Notes on a 90-residue minibinder for a zinc-binding protein

Target, a zinc-binding protein (possibly one domain of it): MDIQVAKVGVVSCSGEEIPEGTLCRLACRRVLDERPGETVTICLPLFIAGGEEERTFASNYPTITVDGCDKLCAAKATEMLSGKPSKSLSIPEILQKHGLTPPVKLRHFGPEEEAAVKAVAAEIARAVDEVLEEE
Starting binder: PSKREAREIARDLSKEMVEELRDNYGIDLSQEDLYKITYAILNGMISEAVEYLVKKLGDREAVEAVIDVIRKNMGEDVAQIFSSFVREYF

Structure prediction before any mutation:
């Protein structure tokens, strides 16, 4: 027997060619690591490479997408191939809201980037809580 | 507790219990499994939590170690009820 618990999908863009992409993946990872019973993810390319089972992800889980740039890969791919996201978050918008500048390091974040990772992770976590409250 | 409170408590407890089981008992039970177990307990679904745990571990001594950690983190009353259901499997 499995115990039924509500889960929220968190799908990040896969880009690490700009610092905002690295930030997106690190912040999403933090939320997934801190909330393994409340969150679940899927590899973004799996919407294409997988089958119908994988494409029901956004039907099975209310889904938050997080994108590092205005290409909106996570939001668009999820909506096109799976289902409409419950919330779509943008790294640049979150940084602007918190008065933070984008990190300068491309991929190897250190202590200087922690404030940005924390702020973005907190926004993702708040979105997860909001989605769970709507259940 | 409310559903939100139960989630918050289970999140915090599961994180600590993972480390305690691994470090003090050598048991690798995932944080997600412990979250499910503690969430079920907080909602009064202790019998279901026991069944889940026994199915996951299968080993009486491993299950008893989890009971010890439950006692420490969730109290004696909960541990006694949990233990009473465990006896039905072993």
């Amino acid at each position: 027997m499995d115990i039924q618990v509500a889960k929220v999908g968190v799908v990040s863009c896969s880009g690490e060619e700009i610092p905002e992409g690295t930030l997106c993946r690190l912040a999403c990872r933090r939320v997934l690591d801190e909330r393994p019973g409340e969150t679940v993810t899927i590899c973004l390319p799996l919407f294409i490479a997988g089958g119908e089972e994988e494409r029901t992800f956004a039907s099975n889980y209310p889904t938050i997408t997080v994108d590092g740039c205005d290409k909106l890969c996570a939001a668009k791919a999820t909506e096109m191939l799976s289902g409409k996201p419950s919330k779509s978050l943008s790294i640049p918008e979150i940084l602007q809201k918190h008065g933070l500048t984008p990190p300068v390091k491309l991929r190897h974040f250190g202590p200087e980037e922690e404030a940005a990772v924390k702020a973005v992770a907190a926004e993702i976590a708040r979105a997860v809580d909001e989605v769970l409250e709507e259940e | 507790p409310s559903k939100r409170e139960a989630r918050e408590i289970a999140r915090d407890l599961s994180k600590e219990m993972v480390e305690e089981l691994r470090d003090n008992y050598g048991i690798d039970l995932s944080q997600e499994d412990l979250y499910k177990i503690t969430y079920a307990i907080l909602n009064g679904m202790i019998s279901e939590a026991v069944e889940y745990l026994v199915k996951k571990l299968g080993d009486r001594e491993a299950v008893e170690a989890v009971i010890d950690v439950i006692r420490k983190n969730m109290g004696e009353d909960v541990a006694q009820i949990f233990s009473s259901f465990v006896r039905e499997y072993f």

The structures here were computed, not measured, and so was every effect on binding, each judged from how a structure prediction model scored the interface. Whether any of these designs binds in reality is unknown.

The site on the target had three parts. The first was the chain's beginning, Met1 to Val5 plus Lys7, which offered greasy side chains along with the acid Asp2 and the base Lys7. The second was the stretch from Asp33 to Glu38, with Arg35, Pro36 and Gly37 in a loop. The third was a helix near the chain's end carrying Asp129, Leu132 and Glu133. In the starting binder, helix 1 faced the acidic helix and loop with Arg4, Arg7 and Arg11. Helix 2 lay across the middle with Gln31, Glu32, Tyr35, Lys36, Tyr39 and Ala40. Helix 3 covered Met1, Asp2 and Ile3 with Glu48, Glu51 and Tyr52. Each design below was built on the best one so far, called the parent.

The first design carried the mutations Arg11 to His, Glu32 to Ala, Lys36 to Tyr and Lys55 to Thr. Its interface with the target was plausibly much less stable, and the parent was kept. In the parent, Arg11 paired with the target's Glu38, Glu32 with Lys7, and Lys36 with Asp2. The model could not place the variant with confidence, so its new contacts are unknown. Losing charge at two or three of these pairs probably hurt, though the share of each mutation cannot be told.

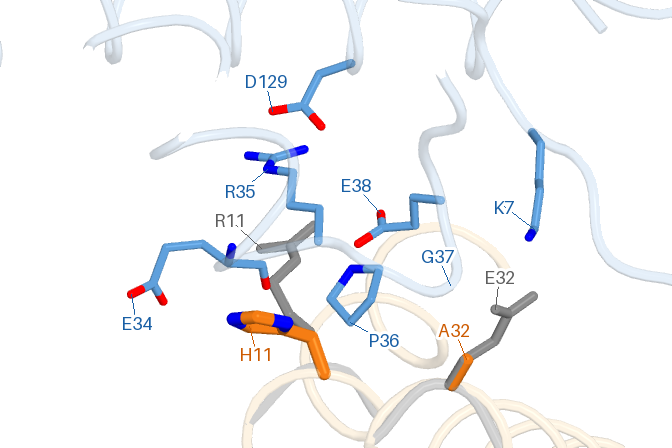
Arg11 to His and Glu32 to Ala, laid onto the parent's pose near target Lys7, Arg35, Pro36 and Glu38, with old side chains gray, new ones orange and the target's residues blue. Only one of the repeated predictions is pictured each time, with dashes for its possible hydrogen bonds; the text follows the consensus of the predictions, so the two can differ.

It was the variant with Lys15 to Glu, Lys36 to Glu, Glu48 to Gln and Tyr52 to Gly whose binding was assessed next, and that binding was predicted to be weaker than the parent's. The parent stayed. Glu36 still lay against Ile3 and Val5 but exchanged the salt bridge to Asp2 for one to Lys7. Tyr52 had covered Asp2 and Ile3, whereas Gly52 only grazed Met1. Glycine has no side chain to cover a greasy patch, which probably contributed. Residue 15 had no steady contact either way.

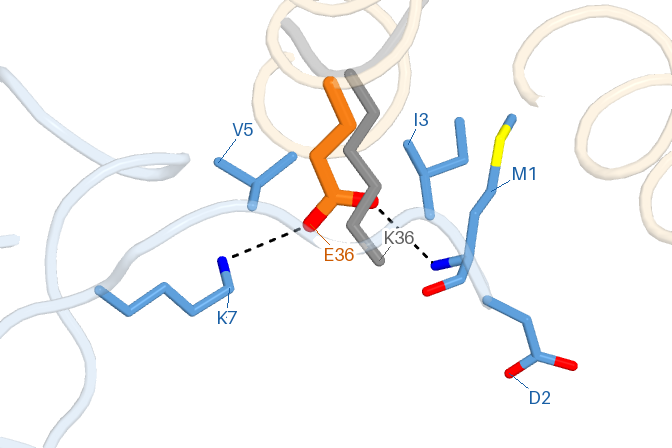
Lys36 to Glu, with target Asp2, Ile3, Val5 and Lys7.

Following Tyr35 to Leu, Lys36 to Met, Ala49 to Lys and Lys55 to Leu, the binder–target complex showed badly impaired predicted binding, and the parent was kept. Tyr35 had rested on the target's Val5, Gly37 and Glu38, and Lys36 had bridged to Asp2. No trustworthy placement emerged for the variant. Methionine cannot pair with Asp2, and leucine lacks tyrosine's ring and hydroxyl; either loss may have mattered.

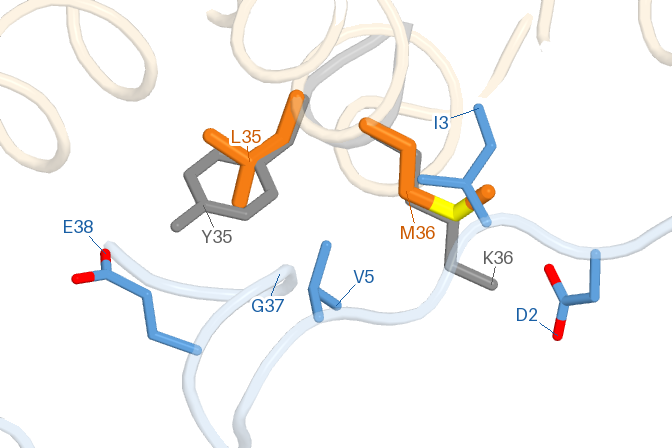
Tyr35 to Leu and Lys36 to Met, laid onto the parent's pose near target Asp2, Val5, Gly37 and Glu38.

Assuming the binder acquired Arg4 to Lys, Arg11 to Leu, Lys15 to Gln and Lys55 to Arg, the complex was expected to be much less stable. The parent remained in place. Arg4 had paired with Glu133 and Arg11 with Glu38, while residues 15 and 55 had done little. Lys4 kept the positive charge but Leu11 did not, so the lost charge at 11 is a plausible contributor. The model's uncertainty about the pose leaves this unproven.

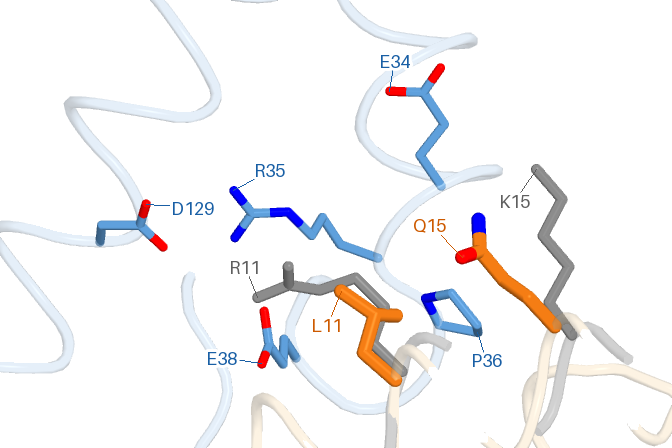
Arg11 to Leu and Lys15 to Gln, with target Glu34, Arg35, Glu38 and Asp129.

With Arg4 to His, Ile37 to Val, Ala49 to Ser and Tyr52 to Phe, the interface was plausibly less stable, and the parent was not replaced. Phe52 kept its predecessor's cover over Asp2 and Ile3, and residues 37 and 49 made only light contact with Ile3 before and after. The visible change was at position 4, where histidine brushed Asp129 and Glu133 without the salt bridge arginine had made. That loss is the likeliest reason, though not an isolated one.

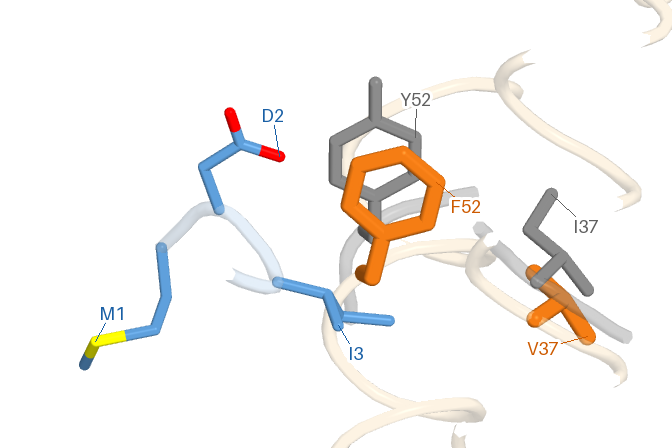
Tyr52 to Phe and Ile37 to Val, with target Met1, Asp2 and Ile3.

It was the variant with Tyr35 to Leu, Lys36 to Arg, Ile37 to Arg and Glu48 to Met whose binding was assessed next, and that binding was predicted to be far weaker than the parent's. None of it was carried forward. Arg36 preserved the charge that had faced Asp2, so charge at that position alone does not account for the result. Tyr35's contacts with Val5, Gly37 and Glu38 were also at stake, as was Glu48's with Met1. Without a reliable pose, the cause stays open.

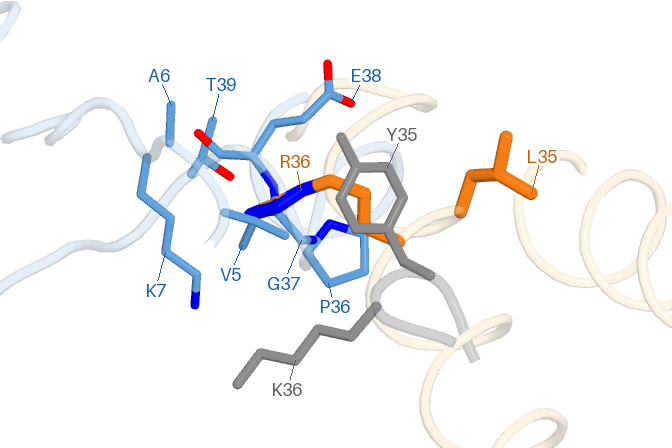
Tyr35 to Leu and Lys36 to Arg, laid onto the parent's pose near target Val5, Lys7, Gly37 and Glu38.

Following Arg4 to Tyr, Gln31 to Lys and Tyr35 to Lys, the complex showed severely impaired predicted binding, and the parent stood. Arg4 had bridged to Glu133, Gln31 had lain on Pro36, and Tyr35 had covered Val5, Gly37 and Glu38. Tyrosine at 4 gives up the positive charge that suited Glu133, a probable cost. The model settled on no dependable arrangement, so the three changes cannot be separated.

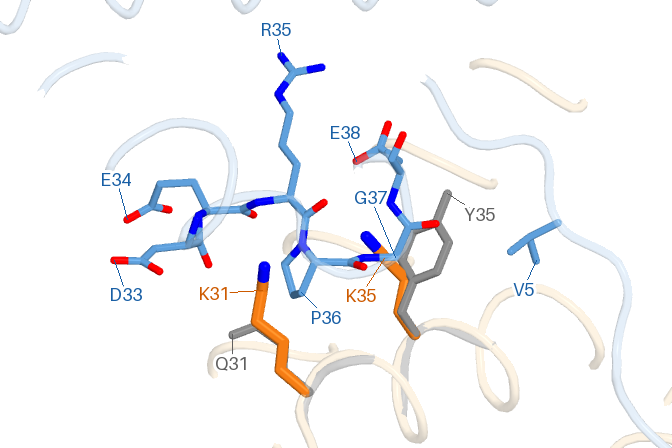
Gln31 to Lys and Tyr35 to Lys, laid onto the parent's pose near target Val5, Arg35, Pro36 and Glu38.

Assuming the binder acquired Arg4 to Lys, Thr38 to Val, Tyr52 to Phe and Asn73 to Lys, the complex was expected to be more stable. This design became the parent, carrying Lys4, Val38, Phe52 and Lys73. Lys4 kept both the packing and the salt bridge to Glu133, and Phe52 still covered Asp2 and Ile3. Residues 38 and 73 had no steady contact with the target. The listed contacts therefore show what was preserved rather than why the prediction improved.

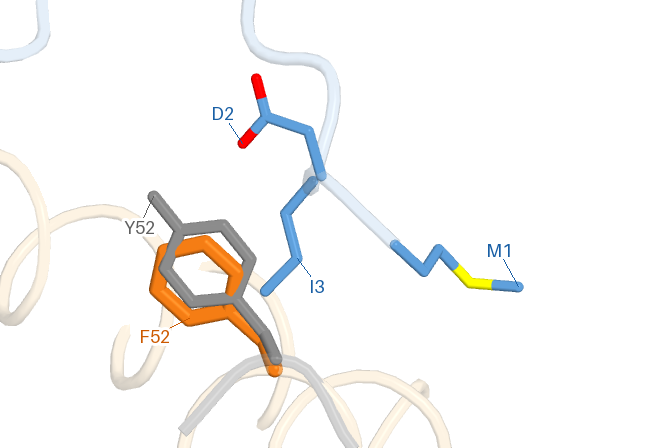
Tyr52 to Phe, with target Met1, Asp2 and Ile3.

With Lys4 to Ala, Arg11 to His, Tyr35 to Trp and Ile37 to Ala, the interface was plausibly much less stable, and the parent was retained. Lys4 had held Glu133, and Arg11 had by then paired with both Glu38 and Asp129. Alanine cannot carry a charge to Glu133, which probably cost something. Tryptophan kept an aromatic ring at 35 but not tyrosine's hydroxyl. The variant's pose was too uncertain to say more.

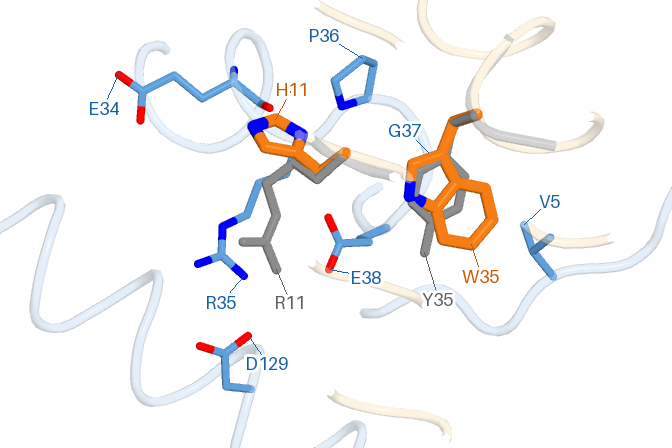
Arg11 to His and Tyr35 to Trp, laid onto the parent's pose near target Val5, Arg35, Glu38 and Asp129.

It was the variant with Lys36 to Glu, Ala40 to Asn, Glu51 to Phe and Phe52 to Leu whose binding was assessed next, and that binding was predicted to be far weaker than the parent's. The parent carried on unchanged. Lys36 had paired with Asp2, Ala40 and Phe52 had covered Ile3, and Glu51 had touched Met1. A glutamate at 36 places negative charge where a partner for Asp2 had been, a likely penalty. No firm contacts were available for the variant.

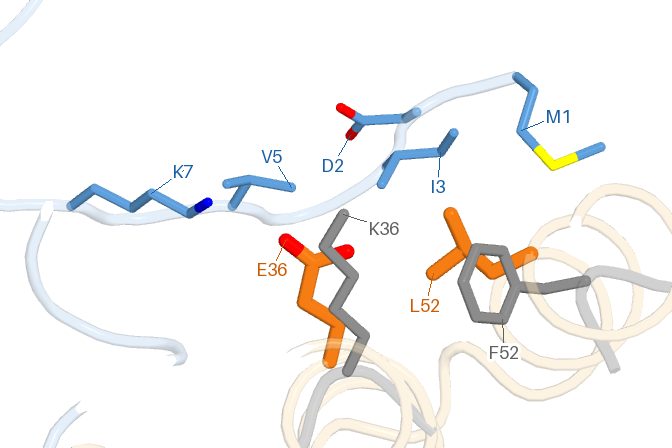
Lys36 to Glu and Phe52 to Leu, with target Asp2, Ile3, Val5 and Lys7.

Following Tyr35 to Arg, Lys36 to Glu, Tyr39 to Phe and Glu51 to Val, the complex showed strongly impaired predicted binding, and the parent was kept. Tyr35 and Tyr39 had both rested on Val5, with Tyr35 also reaching Gly37 and Glu38. Arg35 removed an aromatic ring from that greasy contact, and Glu36 reversed the charge facing Asp2. Both could have hurt, but the interface was not confidently modelled.

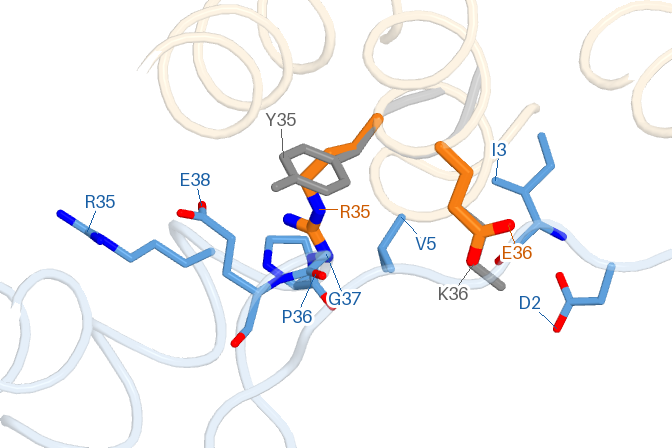
Tyr35 to Arg and Lys36 to Glu, laid onto the parent's pose near target Asp2, Val5, Arg35 and Glu38.

Assuming the binder acquired Arg11 to Asn, Gln31 to Val and Glu51 to Phe, the complex was expected to be much less stable, so the parent held. Here the contacts could be read. Asn11 lay against Arg35, Pro36 and Glu38 and hydrogen-bonded to Glu38 and to the backbone of Gly37. Val31 stayed on Pro36, and Phe51 on Met1. However, uncharged asparagine could not keep arginine's salt bridges to Glu38 and Asp129, a plausible reason for the drop. Arg7 picked up a bridge to Glu38, while Lys4 lost its packing on Glu133.

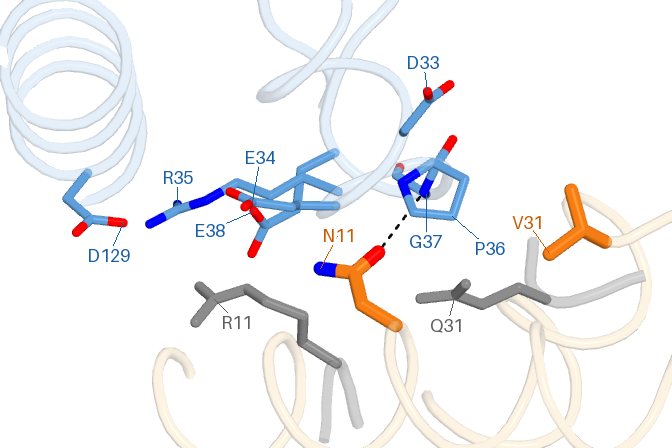
Arg11 to Asn and Gln31 to Val, with target Arg35, Pro36, Gly37, Glu38 and Asp129.

With Tyr39 to Trp, Asn43 to Met and Lys55 to Glu, the interface was plausibly more stable. The design became the parent, adding Trp39, Met43 and Glu55. Trp39 stayed on Val5, and Met43 had no steady contact, like the asparagine before it. Lys55 had merely grazed Met1; Glu55 packed against it and hydrogen-bonded to its backbone, while Phe52 also gained contact with Met1. This firmer hold on Met1 may have helped, but the three mutations were not tested apart.

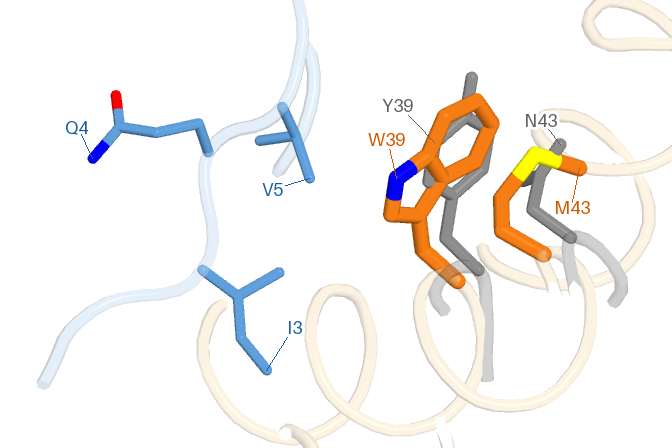
Tyr39 to Trp and Asn43 to Met, with target Ile3, Gln4 and Val5.

It was the variant with Arg7 to Tyr, Glu32 to Met, Glu48 to Val and Glu55 to Arg whose binding was assessed next, and that binding was predicted to be far weaker than the parent's. The parent was not displaced. Arg7 had packed on Leu132 and paired with Glu133, Glu32 had bridged to Lys7, and Glu48 and Glu55 had held Met1. Removing the charges at 7 and 32 probably cost their salt bridges, although the variant's own pose was unclear.

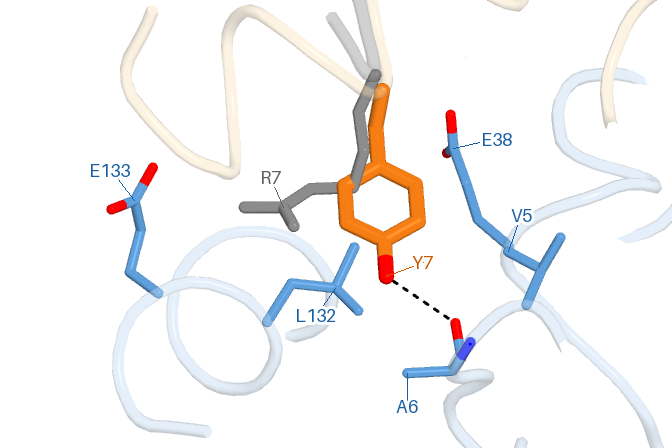
Arg7 to Tyr, with target Glu38, Leu132 and Glu133.

Following Glu32 to Gln, Glu48 to Trp, Phe52 to Tyr and Glu55 to Trp, the complex showed heavily impaired predicted binding, and the parent remained. Gln32 is close in size to glutamate but neutral, so it could not form a salt bridge with Lys7. Two bulky tryptophans also replaced acids beside Met1. Either change might explain the fall; no well-defined pose was there to decide between them.

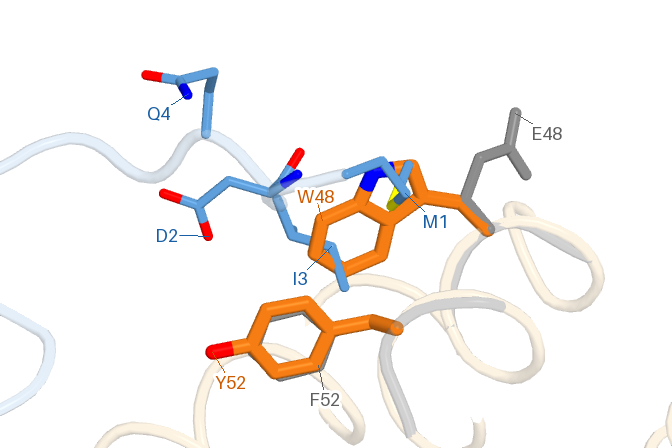
Glu48 to Trp and Phe52 to Tyr, laid onto the parent's pose near target Met1, Asp2 and Ile3.

Assuming the binder acquired Arg7 to Glu, Arg11 to Gly, Glu32 to Arg and Glu51 to Asp, the complex was expected to be much less stable, and the parent was kept. Three positions with salt bridges were altered at once. Glu7 put an acid near Glu133, Gly11 left nothing to pair with Glu38 and Asp129, and Arg32 set a base near Lys7. Mismatched charge is the probable reason, though the contacts themselves could not be modelled reliably.

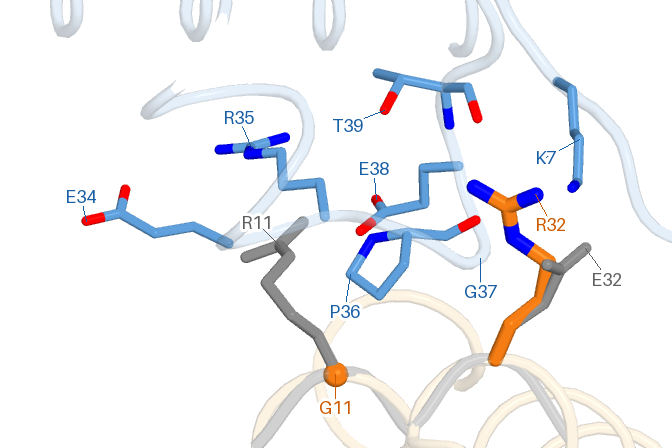
Arg11 to Gly and Glu32 to Arg, laid onto the parent's pose near target Lys7, Arg35, Pro36 and Glu38.

With Asp33 to Asn, Glu51 to Gln, Lys72 to Arg and Val78 to Thr, the interface was plausibly more stable. The design became the parent, now also carrying Asn33, Gln51, Arg72 and Thr78. Only residue 51 touched the target steadily, and glutamine packed on Met1 as glutamate had. The contacts do not explain the gain.

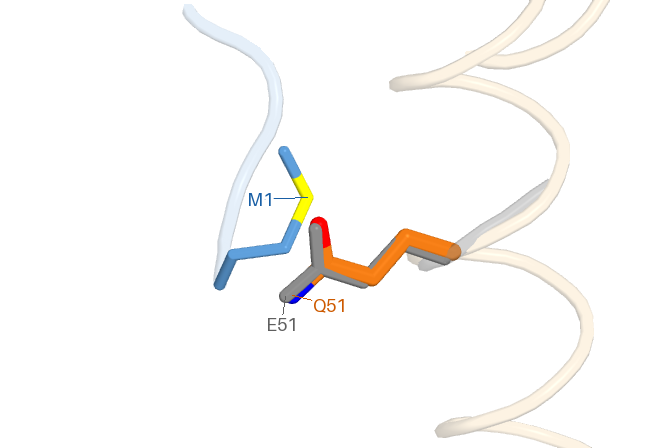
Glu51 to Gln, with target Met1.

It was the variant with Lys4 to Asn, Lys15 to Glu and Glu32 to Asp whose binding was assessed next, and that binding was predicted to be far weaker than the parent's. The parent stayed. Asn4 only skimmed Glu133, without lysine's salt bridge. Asp32 kept its bridge to Lys7 but, being shorter, may have been unable to keep the packing on Pro36. Residue 15 again lacked a steady contact. The loss at position 4 is a plausible main cause, not a proven one.

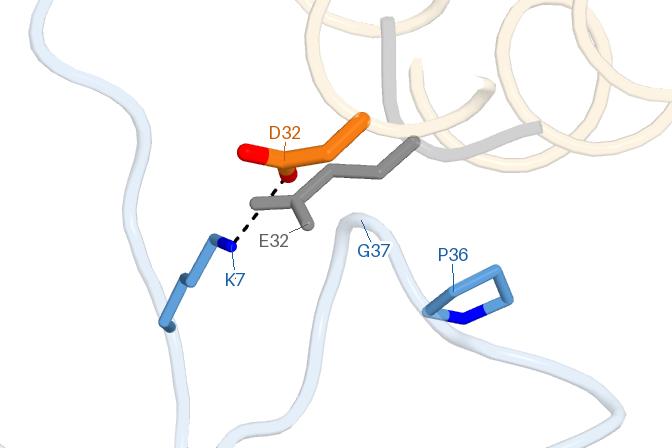
Glu32 to Asp, with target Lys7, Pro36 and Gly37.

Following Gln31 to Val, Glu48 to Phe, Ala49 to Leu and Glu55 to Leu, the complex showed profoundly impaired predicted binding, and the parent was retained. Glu55 had hydrogen-bonded to the backbone of Met1, and leucine's side chain cannot do that. Larger greasy groups at 48 and 49 also changed the surface facing Met1 and Ile3. Which change mattered most is unknown, since the new pose was not dependable.

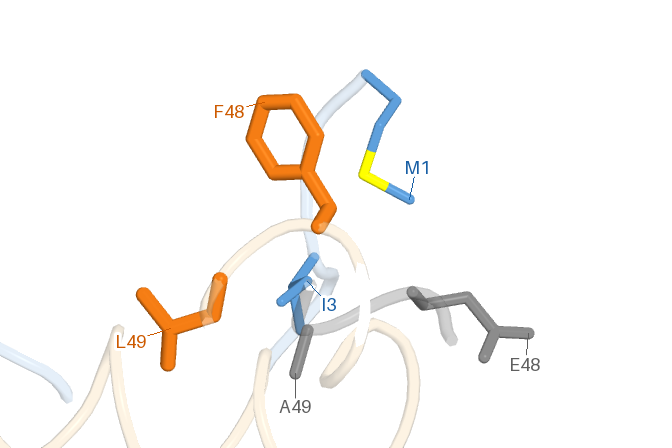
Glu48 to Phe and Ala49 to Leu, laid onto the parent's pose near target Met1 and Ile3.

The best design overall was therefore the one that introduced Asn33, Gln51, Arg72 and Thr78, together with everything inherited from its parents. Its interface was modelled with confidence, and its predicted binding was far stronger than the starting binder's.

Final binder: PSKKEAREIARDLSKEMVEELRDNYGIDLSQENLYKIVWAILMGMISEAVQFLVEKLGDREAVEAVIDVIRRKMGEDTAQIFSSFVREYF

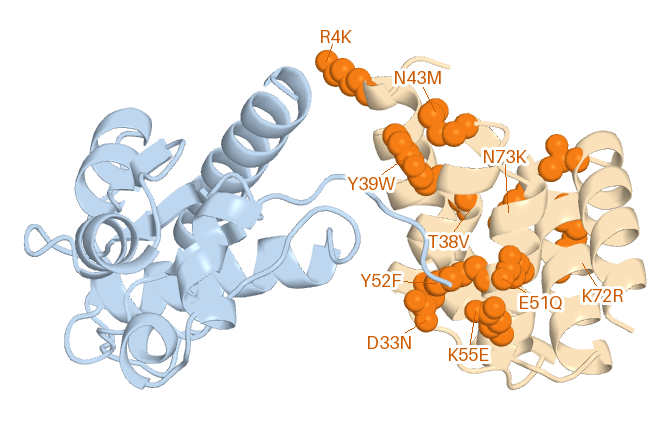
The whole final complex, target pale blue and binder pale orange, with side chains that differ from the start as orange spheres.

For this target, the predictions favored a binder that matched charge at the edges and covered the greasy beginning of the chain. On helix 1, position 4 wanted a long basic side chain for Glu133: lysine was carried forward, while histidine, tyrosine, alanine and asparagine appeared only in weaker designs. Arginine was best kept at 7 and 11, facing Glu133, Glu38 and Asp129, and no replacement at either position featured in an improvement.

On helix 2, the predictions favored glutamate at 32 for Lys7 and Pro36, tyrosine at 35 for Val5, Gly37 and Glu38, and lysine at 36 for Asp2, Ile3 and Val5. Every substitution tried at these three fell in a weaker design, though always in company. Gln31 on Pro36 and Ala40 on Ile3 were also best left alone. An aromatic suited position 39 over Val5, with tryptophan carried forward.

On helix 3, an aromatic at 52 covered Asp2 and Ile3, and phenylalanine was compatible with improvement. Polar side chains suited the surroundings of Met1: glutamate at 48 and 55, glutamine at 51. Large greasy replacements there occurred only in weaker designs. The main things to avoid were reversed or missing charge opposite Glu133, Glu38, Asp129, Lys7 and Asp2, and the loss of Tyr35. Because mutations were tested in groups, these remain cautious preferences, not proven rules for single residues.